# Fitting a nanobody to the helices and strands of CheX

An aspartate stood on a helix of the target, a negative charge among mostly hydrophobic side chains from the starting nanobody. The target was the chemotaxis protein CheX from a Methylococcales bacterium. All structures and binding effects described here were inferred by computation, not observed in experiments.

Target sequence: MSEQLDDSIVRVCDAVMSATTSHFLVSLKIKFLSSSTDFGEINELKLRNLTAVIGMSGPVSALVAFSFDLALADHLLAIETEGLDIPADEKDFYRLDMIAETVNIVLGHCTKSLAKLGYPVGLSPPIVLEDAGKLRRPKGAVFSSISHNTSYGVLDVIFITPPDLYGENLSISE

Starting nanobody (VHH): QVQLVETGGGLVQPGGSLRLSCTASGFTRSIYVKTWYRQAPGKQRELVAVISSVDGEANYTDSVRGRFTISRDNTKNMVYLQMNSLKPEDTAVYYCNVIGHNSWGQGTQVTVSS

Co-folded model of the target and the binder:
């Protein structure tokens, strides 16, 4: 029986998780203390303080969101701006830009890995949202999220995909 | 039932080697990003190594890079951590896991002491 999970979506999720974990561990020197997942049919998802949303296209159509606690985003900004004197009235702007750059770096690694395996993926520019509240499930979409706990706060990585990619062979809609 | 069983820990002298093994069973998917964590006395559990199920790329925290090697055998649901040039600072309980799973095995104790 060839009733496999949709290998394309599973490989994309795996690639994003691996690239995220590796970037935080290697480049940012931020350790993940634990990670957890939330699957199923969720009508809304609470977003954290800063969220970058990116469209993916190719073998899989998906939206990927990276949602950061403010303290984690501030720590990332401190890393990026080490040795720079950032005026206090410009900090919000640099924080938004830093979130977008972080996500571009992670997903850039992800697309390289996927292309080597024959899964070329296109990315939209990220859209960064501040304190957006909740993301309501679009009709026909499926939410999957992975929460990474760090000493500085939580990062959620959220996948939003059409349900026909997760057909009856996936347990995500439970 | 998901089960994570770590083995291979022990007492070694500085500069010694150990190989940890982990059986990860009960997962419904065959593709998982596999990890090793460690927890030293009085400290938080921390990620030490990760291996991608997509392309097999491995990454490590700076304190173990060049000394530790994570590997996997997907056909047997095994993950390994080869630890060389061990230091007293590596003393900890070591846990395997997969990304997104928030339950833990008992771990395996590694003690590096002269």
């Amino acid at each position: 029986m060839s009733e496999q999970l949709d290998d394309s979506i599973v490989r994309v999720c795996d690639a994003v998780m691996s690239a995220t974990t590796s970037h935080f561990l290697v480049s940012l020197k931020i350790k993940f203390l634990s990670s957890s997942t939330d699957f199923g049919e969720i009508n809304e998802l609470k977003l954290r303080n800063l969220t970058a949303v990116i469209g993916m296209s190719g073998p899989v159509s998906a939206l990927v969101a990276f949602s950061f606690d403010l303290a984690l985003a501030d720590h990332l900004l401190a890393i990026e701006t080490e040795g720079l004197d950032i005026p206090a009235d410009e900090k919000d702007f640099y924080r938004l830009d830093m979130i977008a750059e972080t996500v571009n770096i992670v997903l850039g690694h992800c697309t390289k890995s996927l292309a080597k395996l024959g899964y070329p993926v296109g990315l939209s520019p990220p859209i960064v949202l501040e304190d957006a509240g909740k993301l309501r499930r679009p009709k026909g979409a499926v939410f999957s999220s992975i929460s990474h706990n760090t000493s500085y706060g939580v990062l959620d990585v959220i996948f939003i995909t059409p349900p026909d990619l997760y057909g009856e062979n996936l347990s995500i809609s439970e | 039932q998901v089960q994570l069983v770590e083995t291979g820990g022990g007492l070694v002298q500085p500069g010694g080697s150990l190989r940890l093994s982990c059986t990860a069973s009960g997962f419904t998917r065959s593709i998982y990003v596999k990890t090793w964590y460690r927890q030293a006395p009085g400290k938080q559990r921390e990620l030490v190594a990760v291996i991608s199920s997509v392309d097999g790329e491995a990454n490590y925290t700076d304190s173990v890079r060049g000394r530790f090697t994570i590997s996997r055998d997907n056909t047997k649901n095994m993950v390994y951590l080869q630890m060389n040039s061990l230091k007293p600072e590596d003393t900890a309980v070591y846990y395997c896991n997969v990304i997104g799973h928030n339950s833990w095995g008992q771990g395996t104790q590694v003690t590096v002491s002269s």

Numbering ran sequentially along each chain, without an antibody scheme. The aspartate, Asp14, met the binding loops CDR1 and CDR2, while CDR3 reached a target strand at Ser36 and Thr37. The nanobody's framework lay against target Leu25, Lys29 and Lys31 through Leu33. Each mutant was made from and compared with the template, meaning the best design up to that point.

## 1. S52T/S53H/G100L

The S52T/S53H/G100L mutant was predicted to bind more weakly than the starting design. In the template, Ser52 grazed target Ser18, Ser53 hydrogen-bonded to target Asp14, and Gly100 paired its backbone with target Thr37. The mutant could not be placed reliably. Larger side chains may have crowded these polar contacts, but no single change could be blamed.

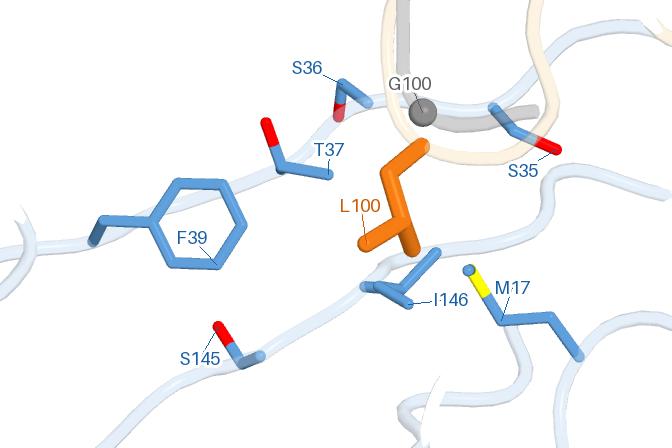
G100L, laid onto the earlier pose, with the old residue in gray, the new side chain in orange and target residues including Met17, Ser35 and Thr37 in blue. Each close-up shows one of several predicted models, with close polar atoms joined by dashes; the discussion ignores those that don't recur across predictions.

## 2. V33F

V33F also weakened predicted binding. Val33 of CDR1 had rested against Asp14 and Ser18 on the target helix. With phenylalanine there was no dependable model of the complex, possibly because the ring needed more room than the helix allowed.

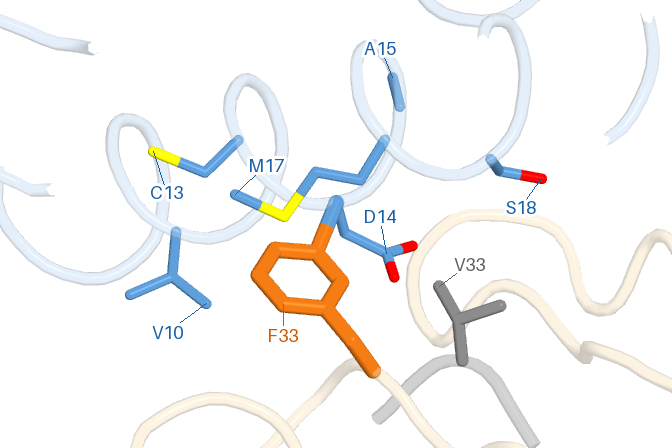
V33F beside target Asp14, Met17 and Ser18.

## 3. I31V

I31V left predicted binding about the same, and the template was kept. Valine in CDR1 lay against target Asp14 as isoleucine had, suggesting that the extra carbon contributed little in this pose. Binder Ser52 took over the Asp14 hydrogen bond from Ser53, and binder Asp62 lost its packing against target Lys29.

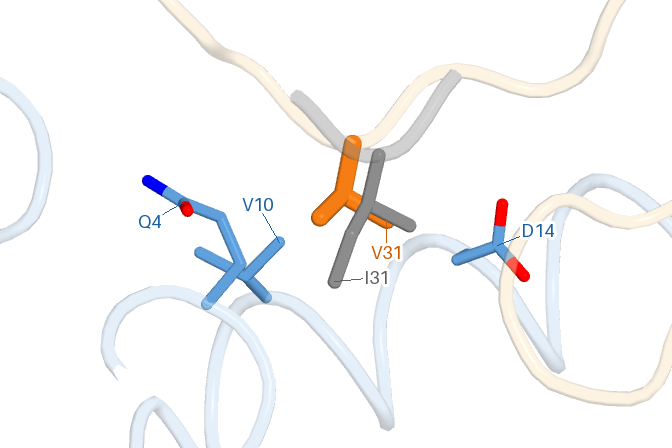
I31V with target Gln4, Val10 and Asp14.

## 4. H101N

With H101N, the nanobody was predicted to bind more tightly, and this mutant became the template. Histidine and asparagine at this CDR3 position both only brushed target Ser35, so the contacts did not explain the gain.

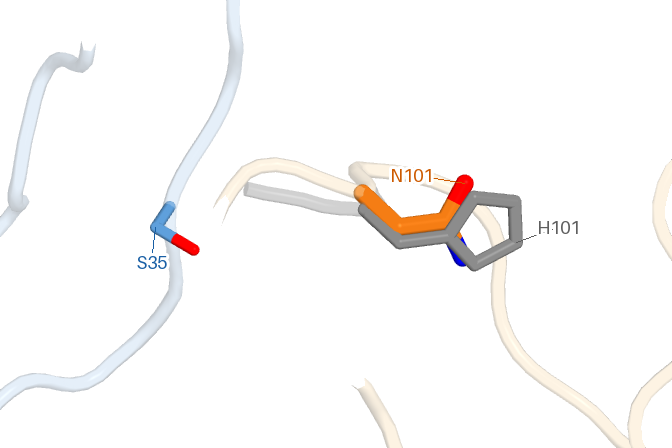
H101N next to target Ser35.

## 5. V33Q/N101T/N102L

V33Q/N101T/N102L was predicted to bind far more weakly. Val33 had leaned on target Asp14 and Ser18, while in CDR3 Asn101 skimmed target Ser35 and Asn102 lay against Ser36. No trustworthy pose emerged for the mutant. A longer, polar glutamine may have suited the helix poorly, though either CDR3 change could also have been responsible.

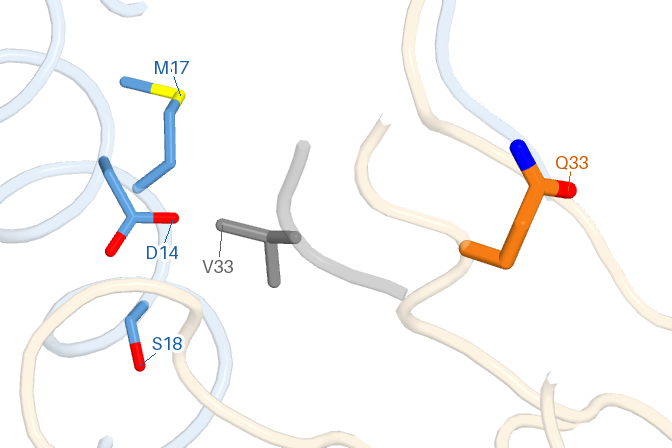
V33Q, laid onto the earlier pose, with target Asp14, Met17 and Ser18.

## 6. D55F

Predicted binding fell sharply with D55F. In this template, Asp55 of CDR2 made only glancing contact with target Ser113 and Leu117. An aromatic ring might seem a natural partner for leucine, yet the mutant's placement was uncertain. The position may have needed a small or charged side chain.

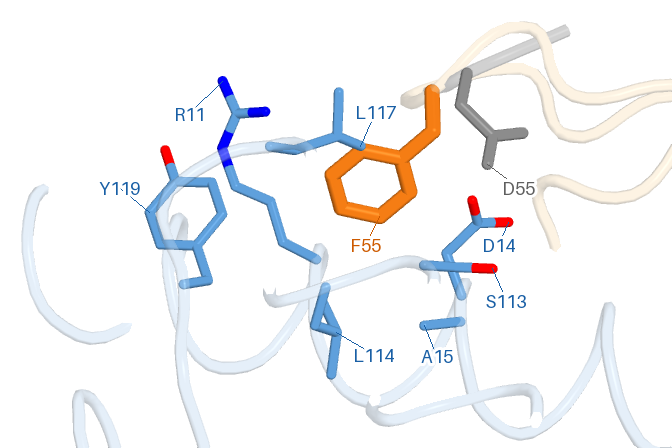
D55F near target Ser113, Leu114, Leu117 and Tyr119.

## 7. R29T

The R29T mutant was predicted to bind much more weakly. Arg29 of CDR1 had scarcely reached target Val10, and the threonine version gave no reliable complex. Losing so faint a contact did not account for so large an effect.

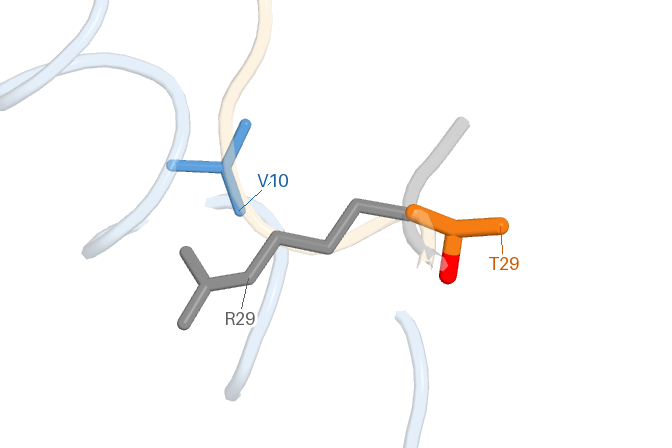
R29T beside target Val10.

## 8. V54Y

V54Y led to weaker predicted binding. Val54 of CDR2 had nestled among target Arg11, Asp14 and Leu117. Tyrosine kept Arg11 and Asp14 but exchanged Leu117 for Val10, and binder Ile31 came away from Asp14. The ring probably could not occupy the space that held valine.

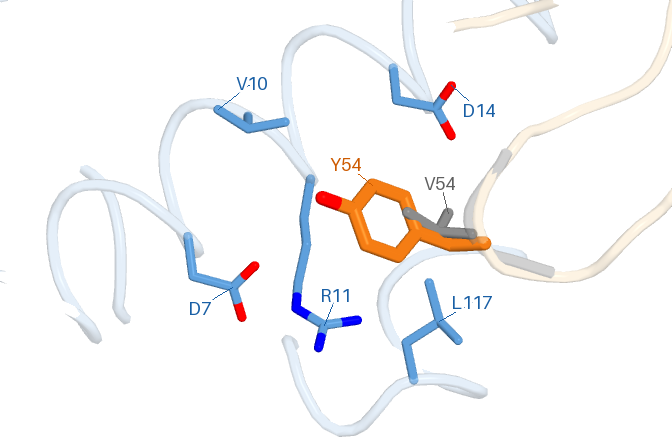
V54Y among target Val10, Arg11, Asp14 and Leu117.

## 9. S52K

With S52K, the design was predicted to bind far more weakly. Ser52 of CDR2 had hydrogen-bonded to target Asp14 in this template, whereas the mutant had no well-defined pose. Lysine offered a complementary charge, but was plausibly too long for a spot that a short hydroxyl group already reached.

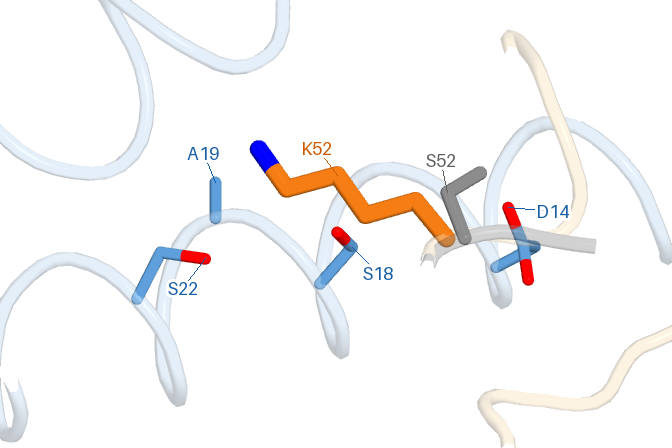
S52K, laid onto the earlier pose, with target Asp14, Ser18 and Ser22.

## 10. T28K/S30R/Y32N

T28K/S30R/Y32N was predicted to bind more tightly, and all three CDR1 changes were carried forward. Position 28 had no lasting target contact before or after. Arg30 formed a salt bridge with target Asp7, where serine had found no steady partner. Asn32 made a backbone hydrogen bond to target Asp14, which tyrosine had only grazed, and binder Val54 gained contact with target Ala15. Better pairing with the helix's acidic residues was a plausible cause, although this mutant did not separate the changes.

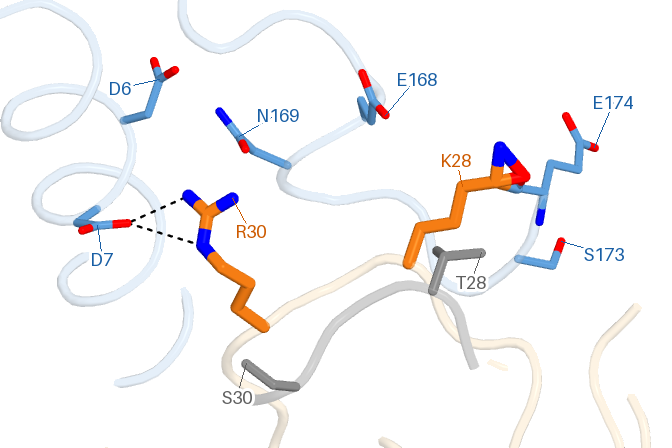
S30R and T28K with target residues including Asp6, Asp7, Glu168 and Glu174.

## 11. R29S

R29S tightened predicted binding and entered the template. Arg29 had by now no stable target contact, whereas serine settled against target Phe39. In CDR3, Ile99 also gained packing against target Ile146 and His148. A small residue may have let the loops seat more closely. Simply shortening arginine could not be the whole explanation, since threonine had fared badly, albeit in a different CDR1 sequence.

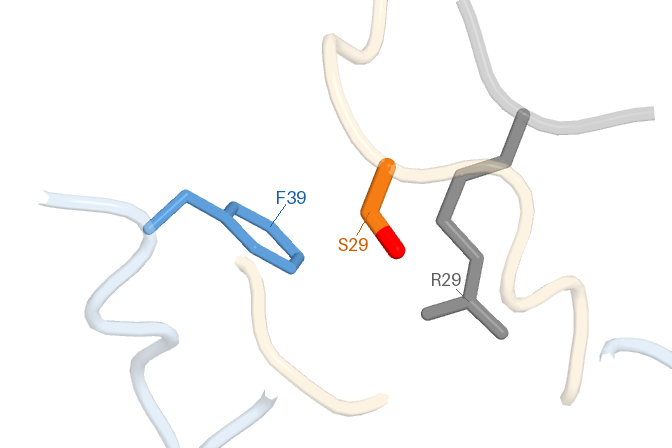
R29S near target Phe39, with the old binder laid onto the new pose.

## 12. S29P

The S29P mutant was predicted to bind more weakly. Proline gave up the contact with target Phe39, neighbouring Arg30 lost its hold on target Asp7 and Val10, and binder Asp62 no longer packed against target Lys29. Proline restricts the backbone, so it may have bent CDR1 away from a useful shape.

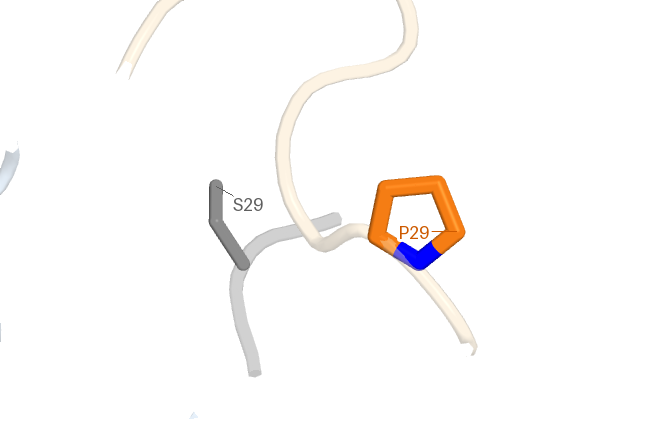
S29P, with the old binder laid onto the new pose and no target residue near enough to draw.

## 13. R30K/S53K/G100D

Much weaker binding was predicted for R30K/S53K/G100D. Lys30 lacked arginine's salt bridge to target Asp7 and only brushed Val10, while Lys53 lost serine's hydrogen bond to target Asp14. Asp100 still hydrogen-bonded to target Thr37, but without glycine's backbone bonds to Ser35 and Thr37. The nanobody shifted, gaining some contacts while losing framework packing against target Lys31 and Leu33. With all three loops altered, the cost could not be assigned to one change.

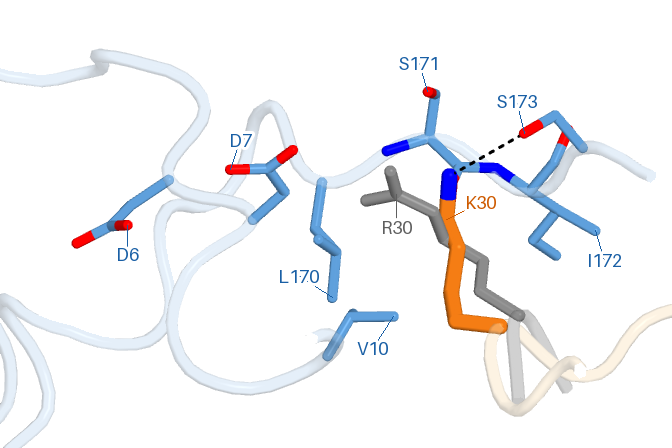
R30K with target residues including Asp6, Asp7 and Val10.

## 14. V54I

V54I made little difference to predicted binding, so valine stayed. Isoleucine kept target Ala15 and Leu117 but traded Arg11 and Asp14 for Ser113. This patch apparently tolerated a slightly larger side chain that remained branched and hydrophobic.

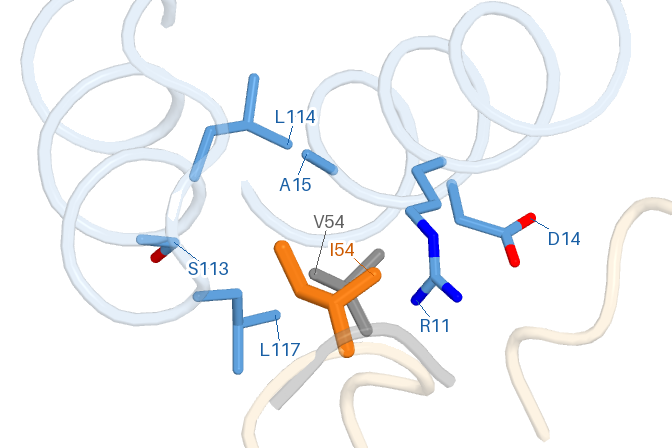
V54I among target Arg11, Ala15, Ser113 and Leu117.

## 15. V54Q

The V54Q mutant was predicted to bind far more weakly. Glutamine hydrogen-bonded to target Arg11 and stayed against Asp14, but left Ala15 and Leu117. Despite some gains elsewhere, binder Asn32 and Gly100 lost backbone bonds to target Asp14 and Ser35, respectively. Tyrosine had also abandoned Leu117 while isoleucine had kept it, suggesting that this hydrophobic contact mattered more than a new hydrogen bond.

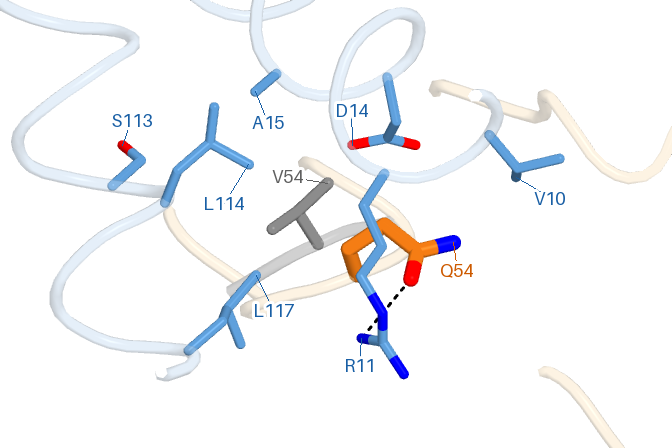
V54Q with target Arg11, Asp14, Ala15 and Leu117.

## 16. I31P

I31P reduced predicted affinity. Binder Ile31, once against target Asp14, now lay on a hydrophobic patch formed by target Cys13, Met17 and Ile146. Proline retained only Met17, and binder Arg30 lost its salt bridge to target Asp7. Both shorter reach and a stiffer backbone may have contributed.

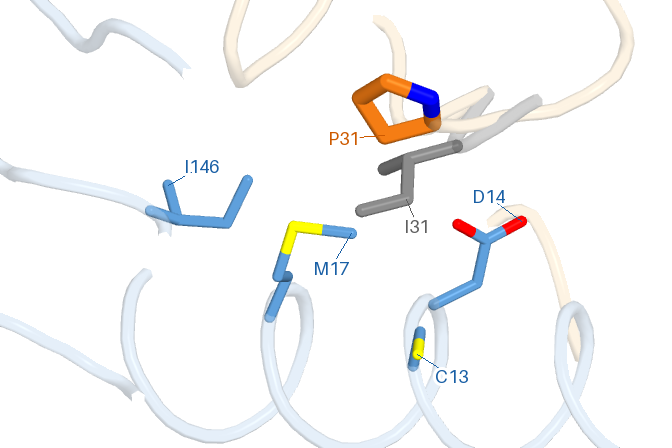
I31P beside target Cys13, Asp14, Met17 and Ile146.

## 17. N32Y

N32Y, which restored the original tyrosine, was predicted to bind much more weakly. The backbone hydrogen bond to target Asp14 gave way to a faint touch. Binder Ser52 replaced Ser53 as a partner of Asp14, and binder Val54 lost target Ala15. This reversal isolated one change from mutant 10 and indicated that Asn32 mattered in its own right, perhaps by helping CDR1 approach the helix.

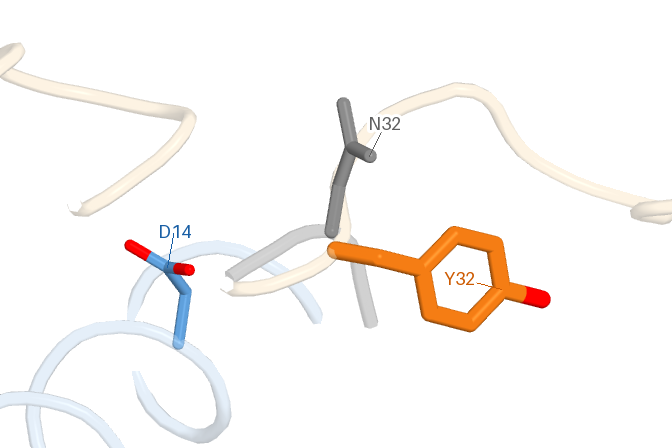
N32Y next to target Asp14.

## 18. I31H

Predicted binding was far weaker with I31H. Histidine left target Cys13, Met17 and Ile146 for Val10. Binder Arg30 lost its own contact with Val10, and binder Ile99 exchanged target His148 for Thr21. As with proline, poorer coverage of the hydrophobic patch was a likely cause.

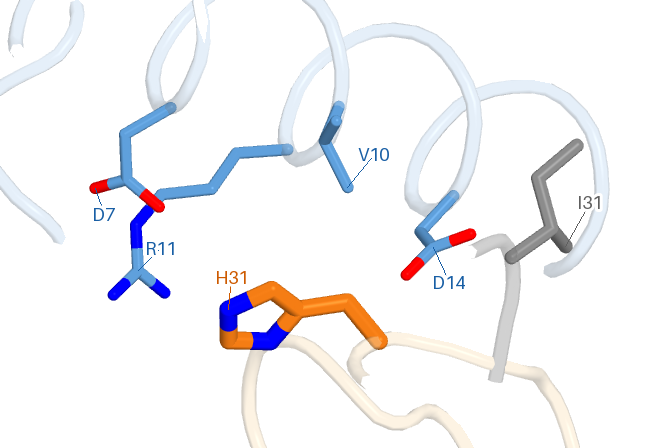
I31H near target Asp7, Val10, Arg11 and Asp14, with the old binder laid onto the new pose.

## The resulting design and what CheX favored

The best design was mutant 11, which carried T28K/R29S/S30R/Y32N/H101N. Its interface was modelled with confidence, and it was predicted to bind far more tightly than the starting nanobody.

Final sequence: QVQLVETGGGLVQPGGSLRLSCTASGFKSRINVKTWYRQAPGKQRELVAVISSVDGEANYTDSVRGRFTISRDNTKNMVYLQMNSLKPEDTAVYYCNVIGNNSWGQGTQVTVSS

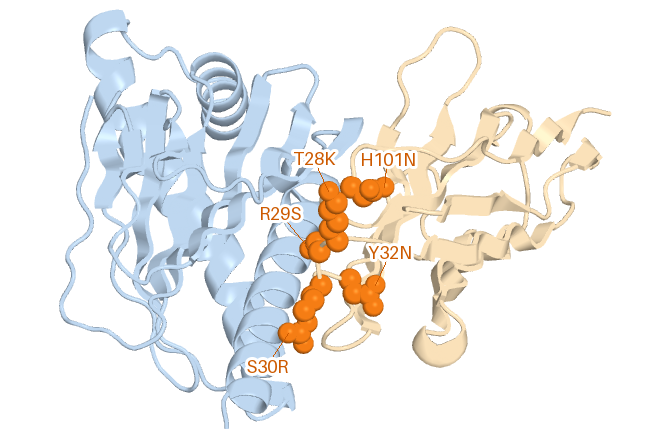
The final complex, with the target in pale blue, the binder in pale orange and the side chains that differed from the start as orange spheres.

The predictions favored a binder that met target Asp14 with compact residues: Asn32 and Ser53 for hydrogen bonds, Ser52 close by, and Val33 for packing. Around that center they favored branched hydrophobic side chains, with isoleucine at binder position 31 for target Cys13, Met17 and Ile146, and valine or isoleucine at 54 for target Ala15 and Leu117. In CDR1, Ser29 suited target Phe39 and Arg30 paired with target Asp7.

Along the target strands, the favored design kept the backbone bonds of binder Gly100 and Asn102 and the hydrophobic packing of Ile99. Its framework added packing through Leu47 and salt bridges from Glu46 and Asp62 to target Lys31 and Lys29, though none of these strand or framework positions was tested alone. Binder Asn101 and Asp55 were preferred over the alternatives tried, for less clear reasons.

The predictions disfavored long or aromatic side chains near target Asp14, even a positively charged lysine. They also argued against proline at binder positions 29 and 31, and against polar replacements that drew 31 or 54 off their hydrophobic patches.